A minibinder against an Actinomycetes amidohydrolase family protein

The binder covers a surface made mostly of loops on an amidohydrolase family protein from Actinomycetes. This surface includes a histidine-rich patch, a tryptophan with hydrophobic neighbours, and two proline-bearing loops. All structures and binding effects described here are computed predictions, not laboratory measurements.

Target sequence: MIIDSHVHVWDLERAPYDWPDASVPQIHRTMAVADLGPTLDAHGIEGVVLVQAADTAADTDNMLDQARRDPRVRGVVGWADLGARPDAFAEQFGALRRKPAIVGLRNLMHVKGSRGWILGDHQVENVAQVARAGLPLDVVTSAHDELSDIVRLRDRVADLRIVLDHLGKPPVGGSAQGRREWRAALADVAADERSVAKLSGLSSSVGPLDAWTPAQIEPFIDDALDVFGPDRLMYGGDWPVVILAGGYERASSAIAEAISSLGEDERAAVLGATAARVYGL

Starting binder sequence: SELEELLAAFLAEYKVAEEAGDDVLALGIANLYYEKLQKIAEEHEKEKKKHGLSGSSSGKKVDKEIAKIKAIMVEAHTKYFEPHKDKFER

The 90-residue binder lays its second helix against target residues Ala22 to Gln26. Both its second and third helices meet the target loop from Gly207 to Asp210, while its tip, Asp86 to Arg90, reaches the target's His8, Trp19, His110 and Lys169. Each step mutates the parent sequence, meaning the best design so far, and its mutations are kept only if predicted binding improves.

Step 1, with N31L, H77I and R90P, is predicted to diminish binding sharply. In the parent, binder Asn31 hydrogen-bonds to target Ser23 and Gln26, binder His77 rests against target Pro208 and Leu209, and binder Arg90 forms a salt bridge with target Asp18. Leucine and proline cannot supply those polar side-chain interactions, which may explain the loss, but the variant cannot be placed reliably on the target.

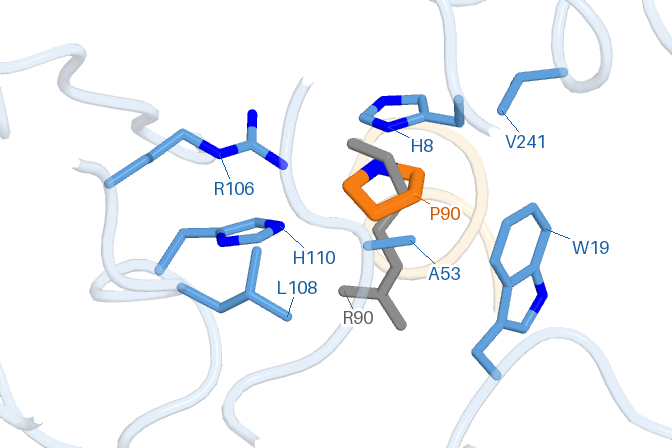
R90P near target His8, Trp19 and Arg106, with the old side chain gray, the new one orange and target residues blue. Here and below, any dashes link polar atoms that lie close in one sampled model; only those that persist from model to model count as bonds in the text.

Step 2 introduces K70R, E89K and R90E, which are predicted to diminish binding greatly. Binder Lys70 only grazes target Asp210, but binder Glu89 and Arg90 pair with target Lys169 and Asp18, respectively. Reversing both charges plausibly turns attraction into repulsion, although the new arrangement is uncertain.

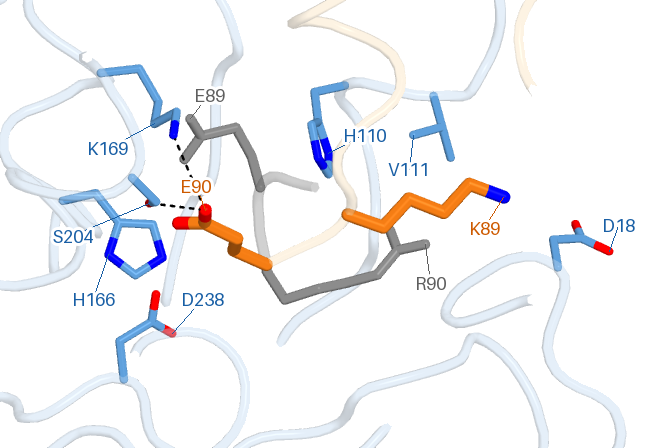
R90E and E89K with target Asp18, His110, Lys169 and Asp238.

In step 3, Y34F, A76G and T78N are predicted to boost binding greatly. Without the tyrosine hydroxyl, binder Phe34 gives up a hydrogen bond to target Asp210, yet stays against it and meets target Pro208 in place of Leu209. Binder position 76 has no stable contact before or after, and position 78 shifts from brushing target Pro208 to brushing Gly207. Binder Val74 gains contact with target Pro208, and binder His77 with target Gly207, while binder Arg90 leaves target Leu108. A closer fit around the target's Pro208 loop may be responsible, though no mutation can be credited alone. All three enter the parent sequence.

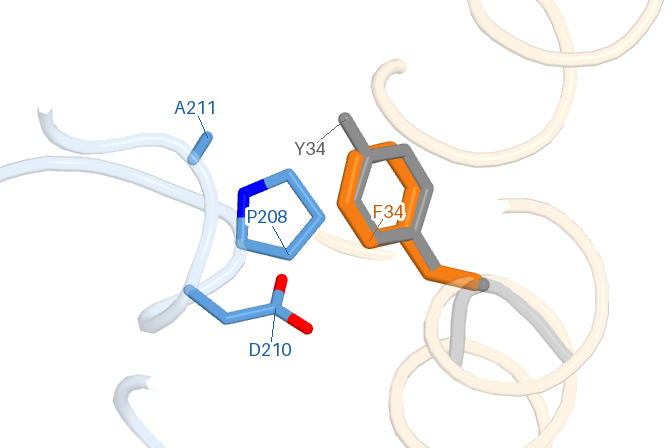
Y34F beside target Pro208, Asp210 and Ala211, with the old binder laid onto the new pose.

Step 4 combines E35D, F81R and E89D and is predicted to diminish binding markedly. Binder Asp35 makes fuller contact with target Gln26, and the shorter binder Asp89 keeps the salt bridge to target Lys169, exchanging a hydrogen bond to target Ser204 for one to Ser142. Binder Arg81 trades the phenylalanine's contact with target Leu209 for Gly207 and the Ser204 backbone. These exchanges do not clearly explain so large a loss.

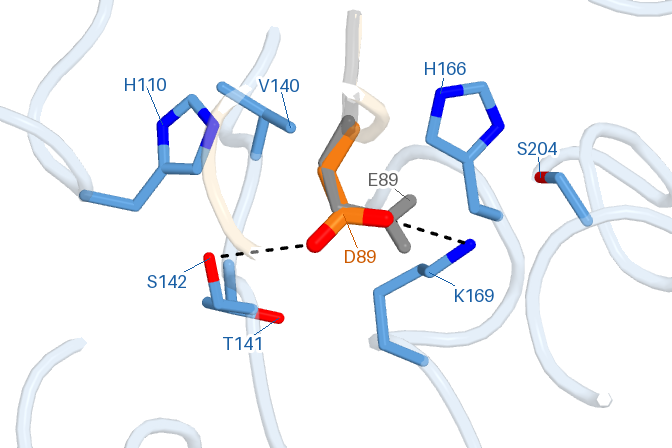
E89D among target His110, Ser142, Lys169 and Ser204.

The mutations of step 5, L11E, H77F and E89Q, are predicted to diminish binding strongly. Binder position 11 stays out of the interface, and binder Phe77 adds contact with target Val206. Binder Gln89 replaces the salt bridge to target Lys169 with a hydrogen bond, while binder Asp86 loses its hydrogen bonds to target His110 and Ser142. A shifted tip may be the cost, or the new charge at position 11 may disturb the binder's fold.

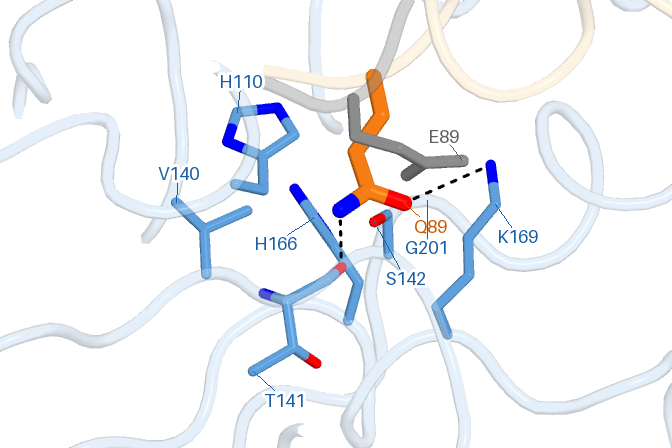
E89Q with target Val140, Thr141, His166 and Lys169.

Step 6 makes V24A, D86V and R90S, and is predicted to diminish binding severely. In the parent, the side chain of binder Asp86 hydrogen-bonds to target Ser142, which valine cannot do. Binder Arg90 lies along target His8, Trp19 and Val241 and bonds to the Ala53 backbone, probably beyond serine's reach. Binder Ala24 also offers less surface to target Ala22 and Ser23. No dependable model of the complex emerges to check these inferences.

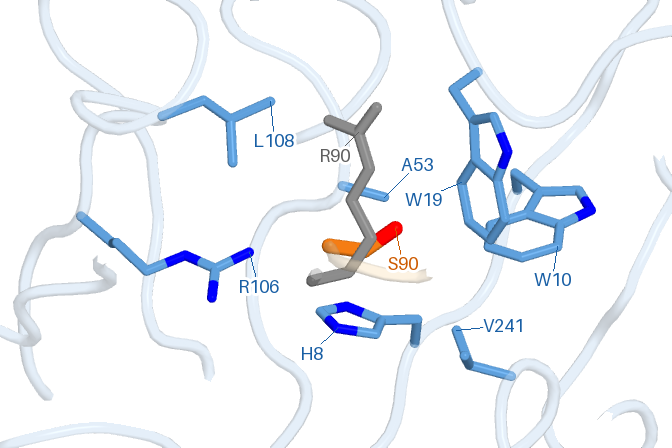
R90S near target His8, Trp19, Ala53 and Val241.

In step 7, V24S, E35K and K87L are predicted to diminish binding greatly. The parent's Val24 touches target Ala22 and Ser23, its Glu35 skims target Gln26 and Asp210, and its Lys87 leans on target Trp19. Lysine's long, charged chain often suits an aromatic face, and leucine may substitute poorly, but the variant's position is too uncertain to tell.

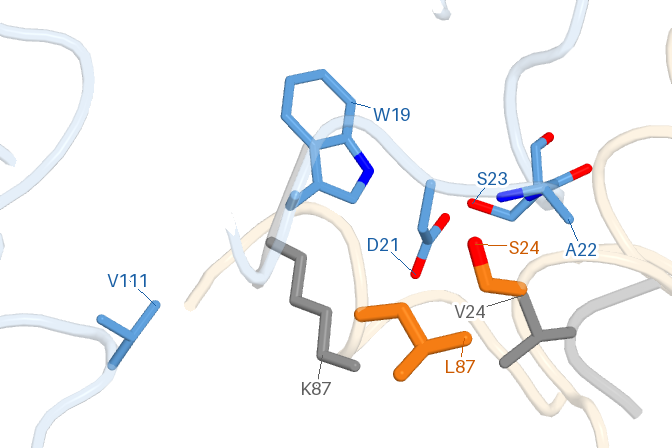
V24S and K87L near target Trp19, Ala22 and Ser23, with the variant laid onto the earlier design's pose.

Step 8 brings L32Q, K87M and R90I, together predicted to diminish binding sharply. Binder Leu32 hardly reaches target Pro25 and Gln26, whereas binder Lys87 and Arg90 both lie against target Trp19. Replacing both cationic partners of that ring may loosen the tip, though the new contacts cannot be assigned.

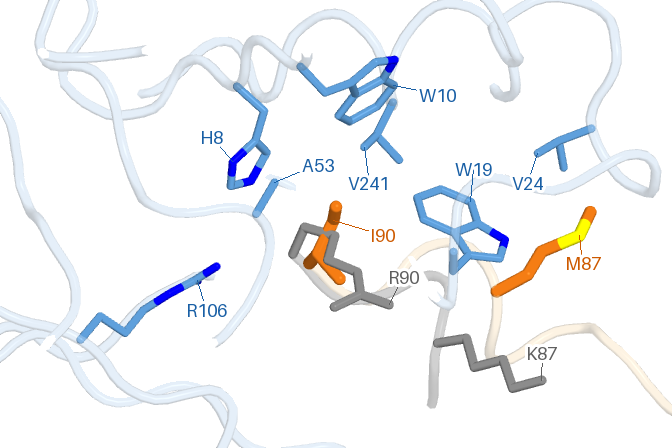
R90I and K87M with target His8, Trp19 and Val241.

At step 9, E35S, E89Q and R90Y are predicted to diminish binding substantially. Binder position 35 remains marginal. Binder Tyr90 keeps its backbone hydrogen bonds to target His6, His8 and Arg106 and adds one to His166, but lacks arginine's bond to target Ala53. Binder Gln89 forfeits the salt bridge, and binder Asp86 again loses its hydrogen bonds. Filling the site with a ring apparently does not offset these losses.

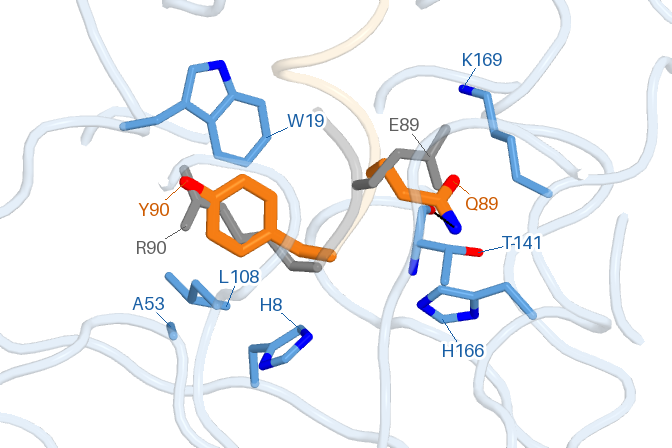
R90Y and E89Q among target His8, Trp19, His166 and Lys169.

Step 10, with F34R, F81V and D86R, is predicted to diminish binding heavily. It removes the binder rings that meet target Pro208, Leu209 and Asp210, and puts a long cation where a short acid bonds to target Ser142. Either change could be costly, and the resulting complex is too poorly defined to separate them.

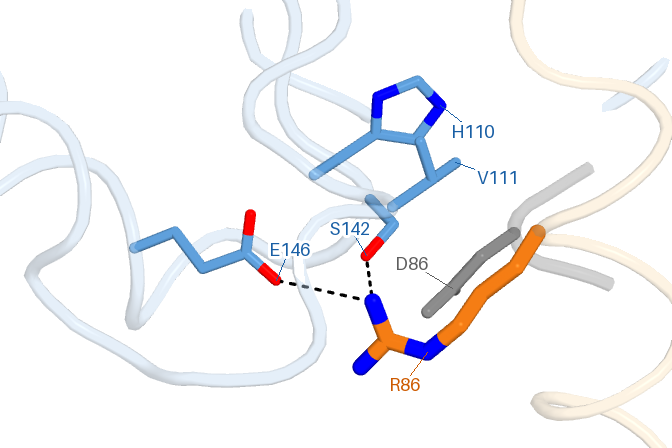
D86R beside target His110, Val111, Ser142 and Glu146.

In step 11, V24S, F88Y and R90Y are predicted to diminish binding greatly. Binder Ser24 only brushes the loop that valine rests on. Binder Phe88 sits among target Trp19, Val24, Leu209 and Leu244, but tyrosine retains only Val24 and Leu244, suggesting that a hydroxyl suits this hydrophobic patch poorly. Binder Tyr90 behaves as in step 9, and the hydrogen bonds of binder Asp86 disappear once more.

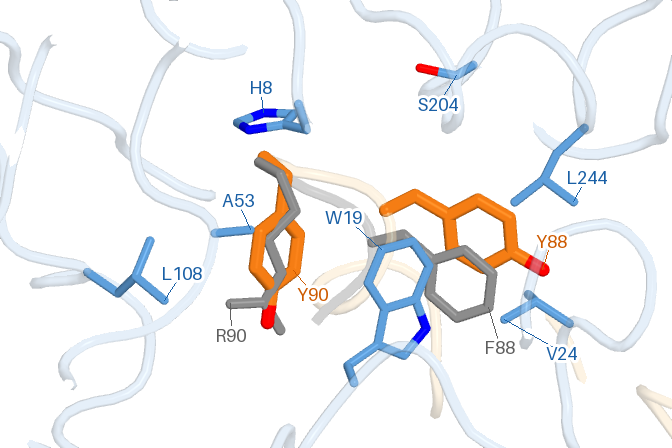
R90Y and F88Y with target His8, Trp19, Val24 and Leu244.

Step 12 introduces L25M, G28K and F88I and is predicted to diminish binding steeply. Binder Leu25 has no lasting target contact. Binder Gly28 lies close to target Ala22, Ser23 and Pro25, where lysine may be crowded, and binder Ile88 lacks a broad ring for the hydrophobic patch. Without a trustworthy placement, both explanations remain tentative.

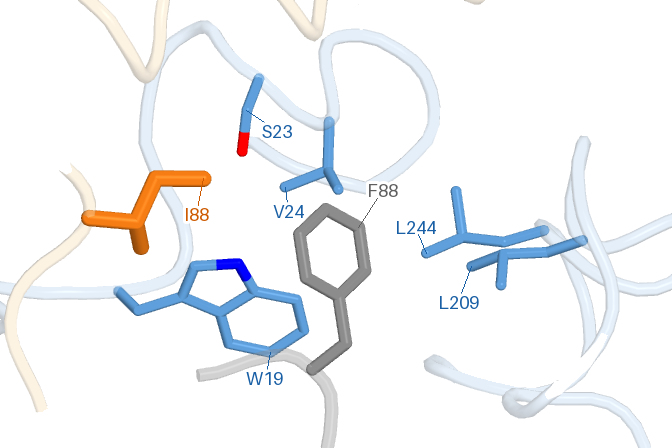
F88I near target Trp19, Val24, Leu209 and Leu244, with the variant laid onto the earlier design's pose.

In step 13, H77F, F81Y and E89V are predicted to boost binding. Binder Phe77 keeps contact with target Pro208 but not Gly207, and binder Tyr81 leaves target Leu209 to graze Ser204. Binder Val89 loses the salt bridge to target Lys169 and the bond to Ser204, yet retains its backbone hydrogen bond to target His110 and nestles against His110, Ser142 and Lys169. The charge therefore seems dispensable in this combination. H77F also appears in the unfavorable step 5, a reminder that each outcome belongs to the whole set. All three mutations join the parent sequence.

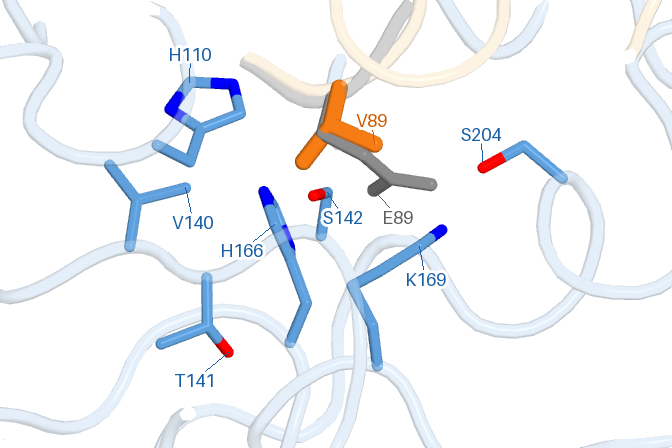
E89V among target His110, Ser142, Lys169 and Ser204.

Step 14 combines G28A, F34E and E35A, which are predicted to diminish binding sharply. Binder Ala28 gains firmer contact with target Ser23 and Pro25, while binder Ala35 loses target Gln26. Binder Glu34 puts a negative charge beside target Asp210, where phenylalanine had rested. Repulsion is a likely contributor, and binder Phe77 also loses its contact with target Pro208, as does binder Val89 its bond to target His110.

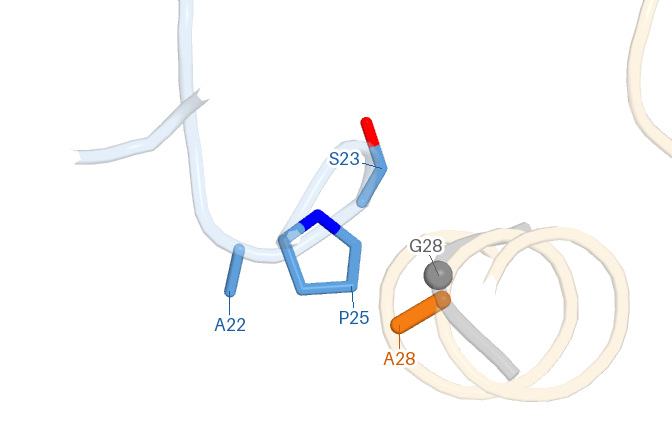
G28A beside target Ala22, Ser23 and Pro25.

The best design is the product of step 13, carrying Y34F, A76G, H77F, T78N, F81Y and E89V. It is predicted to bind far better than the starting design, and its interface is modelled with confidence.

Final binder sequence: SELEELLAAFLAEYKVAEEAGDDVLALGIANLYFEKLQKIAEEHEKEKKKHGLSGSSSGKKVDKEIAKIKAIMVEGFNKYYEPHKDKFVR

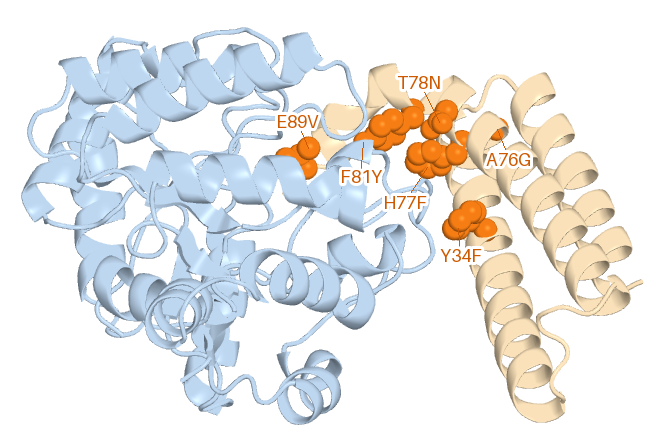
The whole final complex, with the target pale blue, the binder pale orange and side chains that differ from the start as orange spheres.

Against this target, the predictions favor a binder tip with Arg90 reaching target His8, Trp19 and Ala53, Phe88 in the hydrophobic patch, Lys87 against target Trp19, and Asp86 bonded to target His110 and Ser142. A compact valine serves at binder position 89, with its backbone bonded to target His110. Along the helices, they favor binder Phe34 and Phe77 against the target's Pro208 loop, with binder Val24, a small Gly28 and a hydrogen-bonding Asn31 facing target Ala22 to Gln26. They disfavor a charge at binder position 34 and every tested replacement at binder positions 86, 87, 88 and 90. Because the mutations always come in groups, these preferences are inferred from patterns across the steps.